The target was a NUDIX domain-containing protein from Bacteroidales. Its site consisted of a strand near the N terminus, the loops on either side of it, and a helical stretch near the C terminus.

Target sequence: MEPLVVKICEGWLQSGEHRLVAIMARYRGGWIWVMNRNRSTWELPGGHIETGEEPDETASRELFEETGALDFSMVPLFDYTIQQGSARSDCRMFYAAVTKLGALPQSEIQKIGMFDSPPDELTYEGVQLQLFEAALGYVSES

Starting nanobody (VHH): QVQLQESGGGLVQPGGSLRLSCAASGTIFSSSLVGWYRQAPGKERELVASIISDGSLLYAESVEGRFTISRDNVKNTLYLQMNSLKPEDTAMYYCRDYFTNSWGQGTQVTVSS

Folding the sequences together gives this model.
């Protein structure tokens, strides 16, 4: 299996080509991570862009569906690519400041957690952790 | 307890190459997230490249195709091969181990036109 190679873009990729979003979601001083129902590992909120969605629409939908967030701001941080062999996915990282968190909707997510730093057991440990680390450089706490 | 020691910086002409090394004690690079950051005068420190335990790689777009991060698990040493160097690559380069939040002292890379 070829290793995944993540490239953090300096600019924005072509509109309409994005496949995935991921979200750095801040709530009451912690970062929200989610745990899939059939796993014991954590991952960032996010998912695939559905037909007819723009990336920001996907990010807002996935944040609600996976965490129950009701009130939040949502801003893009950067685009990135994930390459494995000849396969490439264009992706967008978002920052969300969550001010109201509701009940977890029925979904593939069994629970959420708030962490000061990434939890130890990650589903996509290389990619998710590397992206989280890179994103911290874009997020400013004033 | 954790010590990171960078080496391999220097003065080089545009288009040249350098190989940075970071030797570590008190941590196991093969089980960690490790990477190279750089800081040019008057700028914030930025991530250049990283590698994590499963071998997955990350690069900033500004160095893509020119820099290669690698790890020697026997020597517990992190490398950055820098090719096709540009004046914009001039910076202090730092090695970091994320899980221990440890930084090296830095090694200077200067690309003079």

Nothing was measured in a laboratory: all structures and outcomes were computed predictions. Residues are numbered sequentially along each chain, not by an antibody scheme.

In the starting model, binder Leu57, Tyr59 and Glu61 formed backbone hydrogen bonds with target Leu4, Val6 and Ile8, much like neighbouring strands in a sheet. All three CDRs touched the helical stretch, where binder Arg96 made a salt bridge with target Glu133. Each candidate carried one binder substitution and was compared with the parent sequence, the best design up to that point.

The first candidate, Tyr98Pro, replaced a CDR3 ring that rested against target Pro118, Leu129 and Glu133. It was expected to be a weaker binder and could not be placed reliably on the target. Proline removed the aromatic surface and may also have distorted the loop.

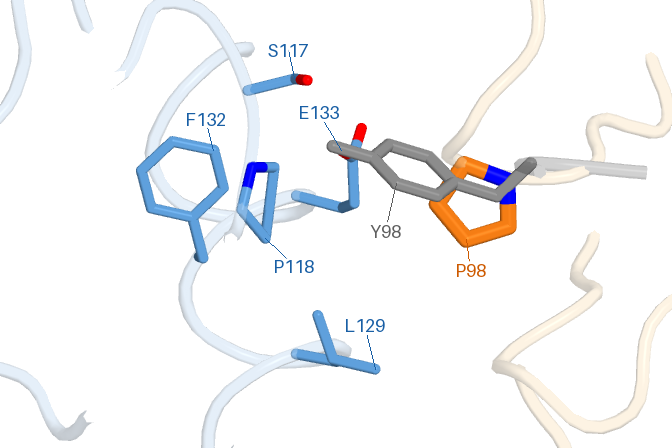
Tyr98Pro, with the old side chain in gray, the new one in orange, and target residues including Pro118, Leu129 and Glu133 in blue. In every panel, a dashed line is a polar contact in that particular model; the text goes by what most predictions agree on, which may be fewer bonds.

Ser50Tyr changed a CDR2 serine that hydrogen-bonded to target Gln130. Weaker binding was expected here too. No dependable pose emerged, perhaps because the ring could not fit where the small serine met the helix.

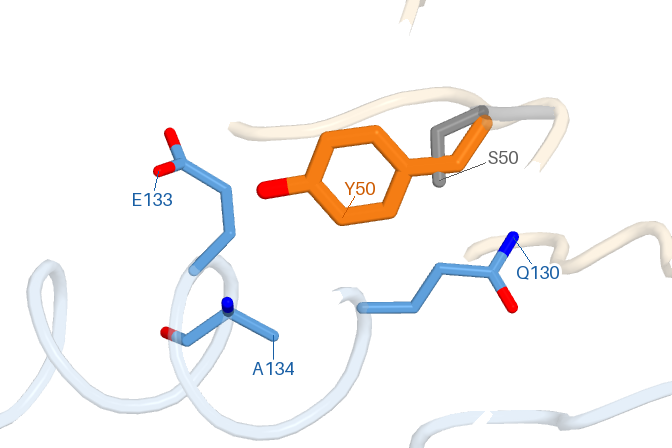
Ser50Tyr overlaid on the parent pose, beside target Gln130, Glu133 and Ala134.

Leu58Glu altered the CDR2 leucine lying between target Val6 and Ile8 on the strand and Gln130 on the helix. This candidate was expected to bind more weakly, and its placement was uncertain. A carboxylate would probably be costly to bury against those nonpolar strand residues.

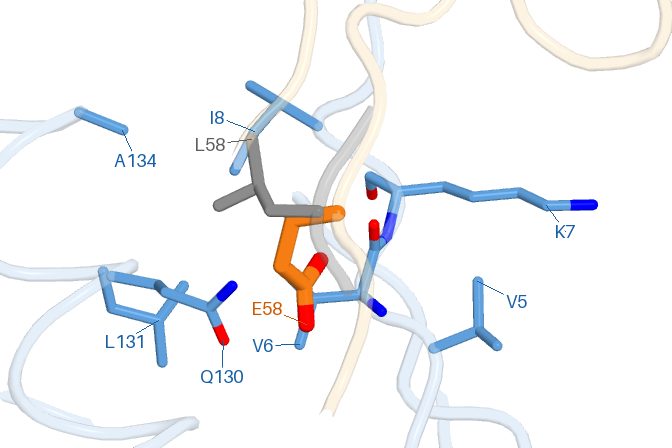
Leu58Glu overlaid on the parent pose, near target Val6, Ile8 and Gln130.

Tyr98Phe removed only the hydroxyl from the ring that touched target Pro118, Leu129 and Glu133. The result was expected to be a far stronger binder and became the parent sequence. Phe98 kept just the Glu133 contact, while binder Asp54 gained a hydrogen bond to the backbone of target Gly126. Shedding a hydroxyl with no evident bonding partner on the target may have let the nanobody settle better.

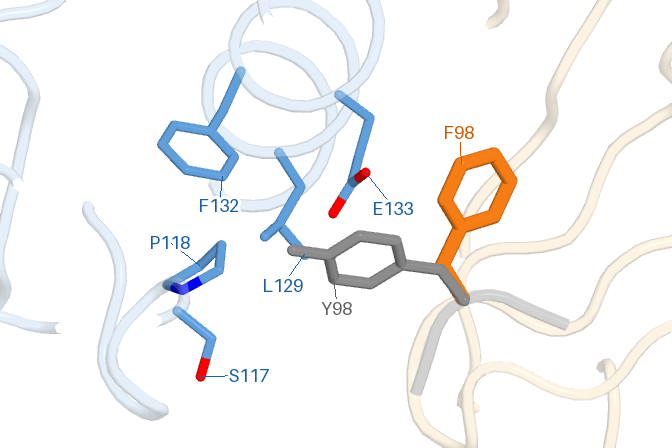
Tyr98Phe beside target Pro118, Leu129 and Glu133.

On that background, Ser50Phe replaced the serine bonded to target Gln130. A much weaker binder was expected, and the model found no convincing arrangement. As with tyrosine, the likely problem was a bulky ring displacing a short polar contact.

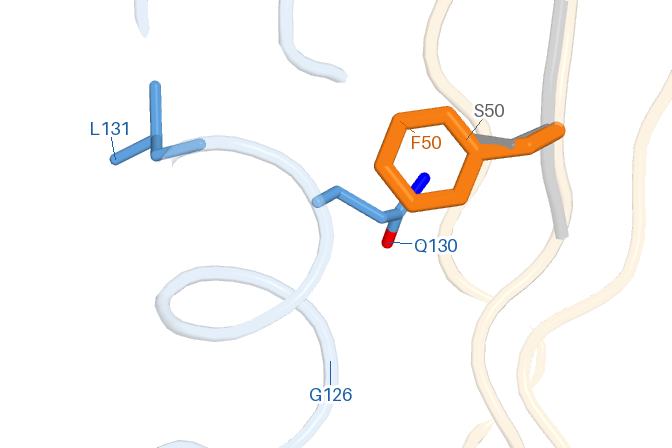
Ser50Phe overlaid on the parent pose, with target Gly126, Gln130 and Leu131.

Leu58Ser shortened the side chain that contacted target Val6, Ile8 and Gln130. Binding was expected to be far weaker, with no trustworthy pose. Serine was probably too small and polar to cover the patch between strand and helix.

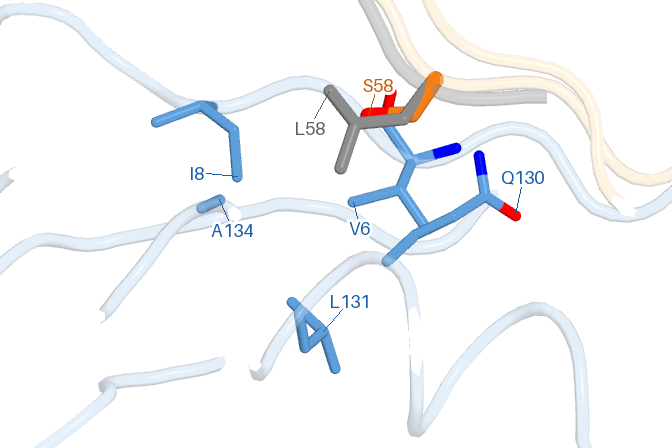
Leu58Ser overlaid on the parent pose, facing target Val6, Ile8 and Gln130.

Leu58Thr put a branched, hydroxyl-bearing residue against the same patch. It too was expected to be a much weaker binder. Thr58 still reached the leucine's partners, and binder Glu64 gained a salt bridge with target Lys7. However, binder Leu47 lost target Ala134, and binder Asp54 lost its bond to target Gly126, suggesting that the shorter side chain changed how the nanobody sat on the helix.

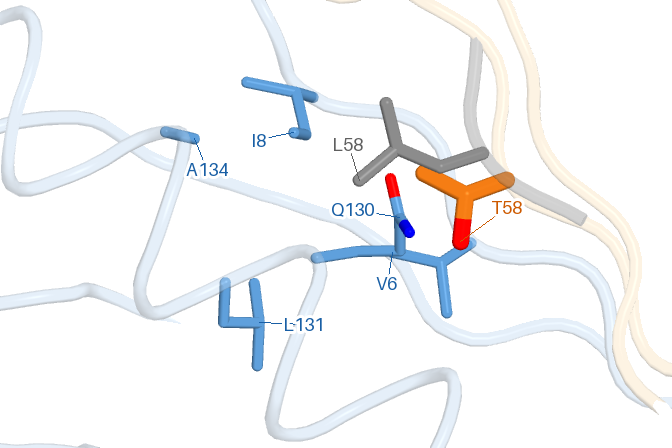
Leu58Thr with target Val6, Ile8, Gln130 and Ala134.

Ile52Leu reshaped a CDR2 side chain that leaned on target Gly126 and Leu129. The candidate was expected to bind far more weakly, and its position on the target was unresolved. Leucine branches farther from the backbone than isoleucine, which may have crowded the helix near the glycine.

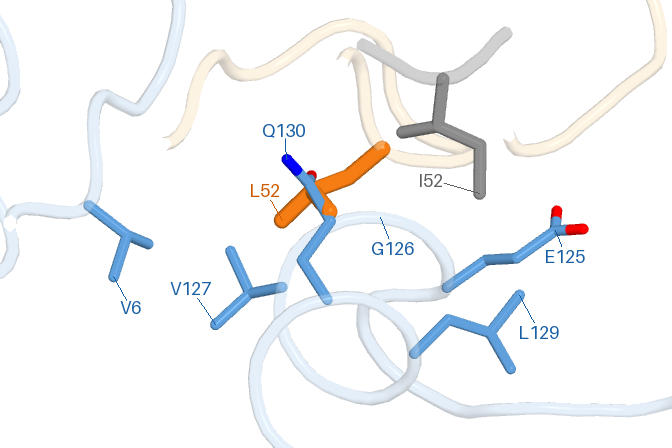
Ile52Leu overlaid on the parent pose, near target Gly126, Leu129 and Gln130.

Phe99Arg exchanged a CDR3 ring touching target Leu129 for a positive charge. This was expected to be a stronger binder, and the substitution joined Tyr98Phe in the parent sequence. Arg99 had no consistent target partner, although binder Leu58 gained a backbone hydrogen bond to target Gln130. Longer-range attraction to the acidic target may have helped, but the contacts did not clearly explain the gain.

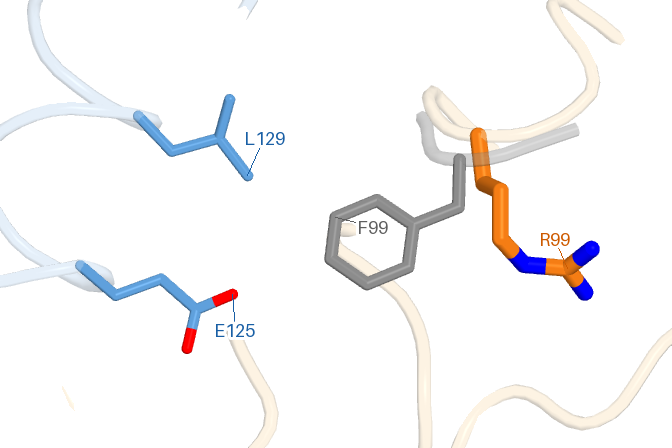
Phe99Arg near target Glu125 and Leu129.

Leu33Phe enlarged a CDR1 residue that by then lay against target Leu129, Gln130 and Glu133. The expectation was a far weaker binder. The complex could not be modelled with confidence, possibly because the rigid ring needed more room than the helix face offered.

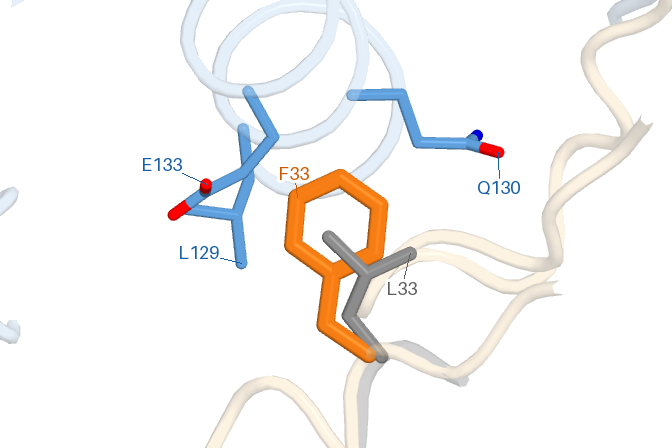
Leu33Phe overlaid on the parent pose, against target Leu129, Gln130 and Glu133.

Leu33Lys placed a long, positive side chain at that same helix contact. Much weaker binding was expected, and no reliable pose was found. Any attraction to target Glu133 apparently failed to offset the loss of leucine's nonpolar fit.

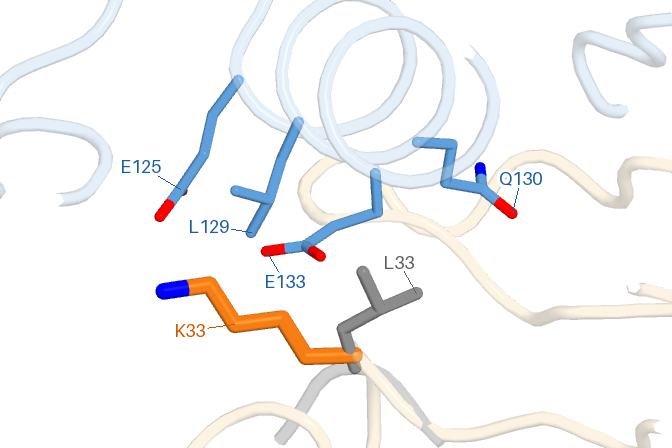
Leu33Lys overlaid on the parent pose, with target Glu125, Leu129, Gln130 and Glu133.

Leu33Asp swapped the same leucine for a short, negative residue. It was also expected to be a far weaker binder, with no settled placement. Aspartate probably gave up the packing against target Leu129 and may have repelled Glu133 as well.

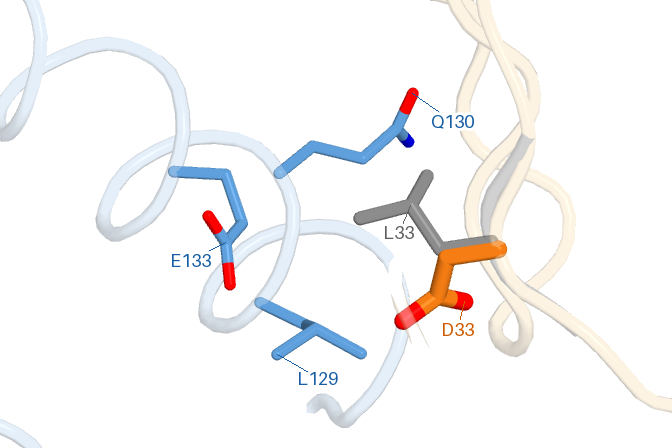
Leu33Asp overlaid on the parent pose, beside target Leu129, Gln130 and Glu133.

Leu58Phe introduced a ring where leucine touched target Val6, Ile8 and Gln130 and made a backbone hydrogen bond to the glutamine. This candidate was expected to bind much more weakly and had no well-defined pose. Hydrophobicity alone seemed insufficient, since the ring probably overfilled the space.

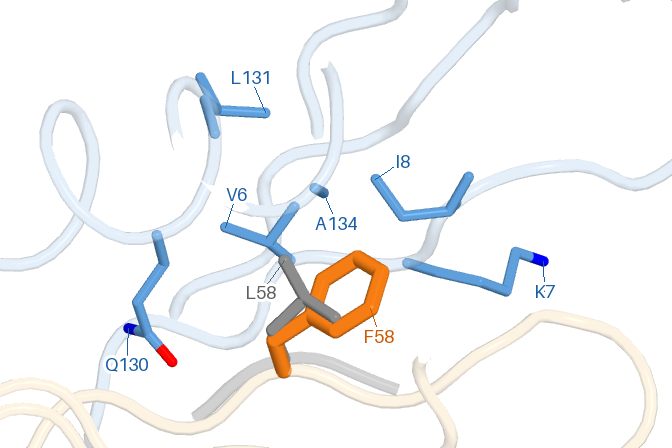
Leu58Phe overlaid on the parent pose, among target Val6, Ile8, Gln130 and Leu131.

Ser50Thr added a methyl group to the serine that hydrogen-bonded to target Gln130. A far weaker binder was expected. Thr50 instead touched target Phe64, outside the usual site, and binder Ser56 lost its contact with target Gly126. Even this small addition may have been too much bulk beside Gln130, favoring a different pose.

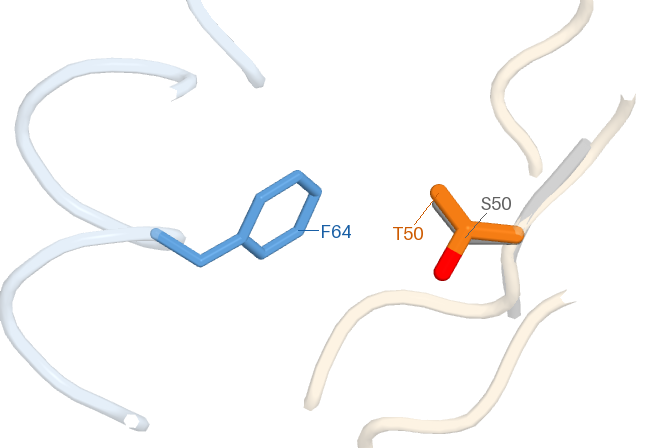
Ser50Thr near target Phe64, with the parent binder laid onto the new pose.

Leu58Val offered a smaller nonpolar side chain to target Val6, Ile8 and Gln130. It was expected to be a much weaker binder. Valine still touched those residues but lacked the backbone bond to Gln130. Binder Leu33, Ser50 and Ser56 gained contacts with target Gly126, Gln130 and Leu4, respectively, while binder Leu47, Ile52 and Asp54 lost theirs with target Ala134, Leu129 and Gly126. As with threonine, a short branched residue seemed to reach the patch only by shifting the surrounding interface.

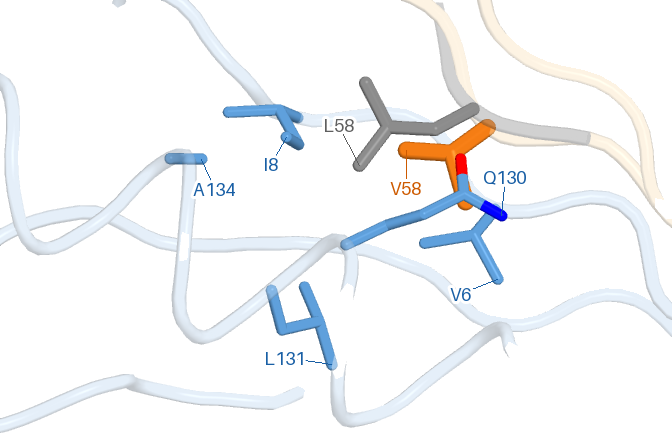
Leu58Val with target Val6, Ile8, Gln130 and Ala134.

Leu57Ile changed a CDR2 residue whose backbone paired with target Leu4 and Val6 and which also rested on Val5. Binding was expected to be weaker. The backbone bonds survived and binder Ile52 picked up target Glu125, but the Val5 contact disappeared, suggesting that leucine's shape suited the strand better.

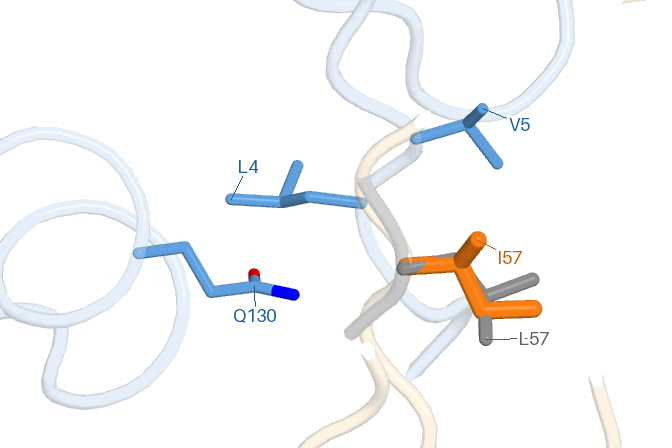
Leu57Ile beside target Leu4, Val5 and Gln130.

Ile52Ala cut the side chain touching target Gly126 and Leu129 down to a methyl group. It was expected to be a stronger binder and was kept. Ala52 touched only Gly126, while binder Ser56 left that glycine, met target Leu4 and gained a hydrogen bond to target Gln130. Together with the leucine result, this suggested that less bulk let CDR2 sit more comfortably against the helix.

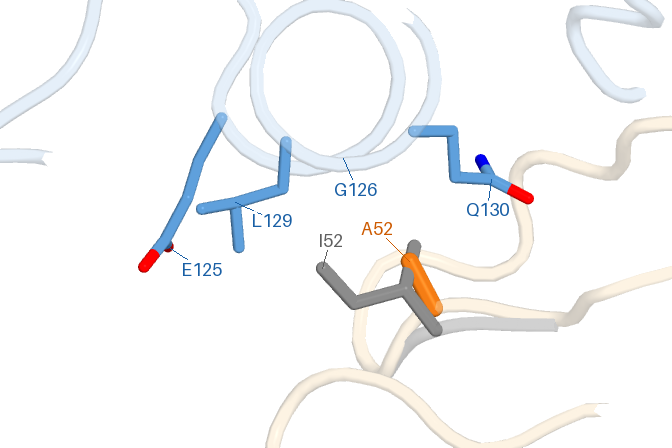
Ile52Ala near target Glu125, Gly126, Leu129 and Gln130.

The best design overall combined Ile52Ala, Tyr98Phe and Phe99Arg. Its interface was modelled confidently, and it was expected to be a far stronger binder than the starting nanobody.

Final sequence: QVQLQESGGGLVQPGGSLRLSCAASGTIFSSSLVGWYRQAPGKERELVASIASDGSLLYAESVEGRFTISRDNVKNTLYLQMNSLKPEDTAMYYCRDFRTNSWGQGTQVTVSS

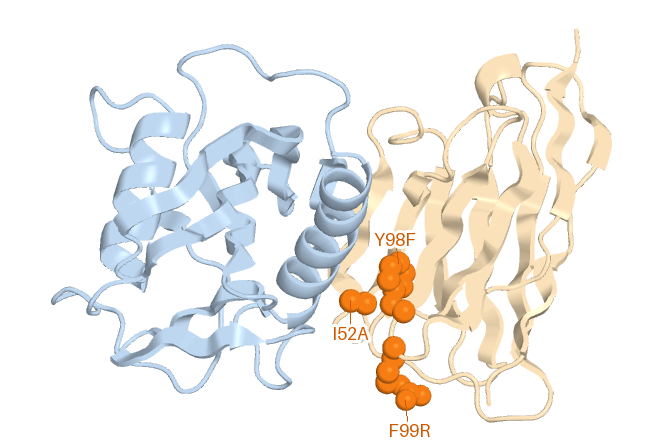
The final complex, with the target in pale blue, the binder in pale orange, and the side chains that differ from the start as orange spheres.

The predictions favored a binder that held the target's strand and helix together, mainly through CDR2. Along the strand, that meant backbone pairing from binder positions 57, 59 and 61, with leucine preferred to isoleucine at 57. Binder Leu58 bridged target Val6, Ile8 and Gln130, and every smaller, aromatic or charged replacement tried was disfavored.

Against the helix, the predictions favored leucine at binder position 33, serine at 50 to bond with target Gln130, and a small alanine at 52 opposite target Gly126. In CDR3 they preferred phenylalanine at 98 and arginine at 99, although the arginine made no lasting contact. The bonds from binder Asp54 to target Gly126 and from binder Arg96 to target Glu133 were present in the final model but never tested directly. The changes to avoid were added bulk at 50, leucine at 52, a ring or charge at 33, and proline at 98.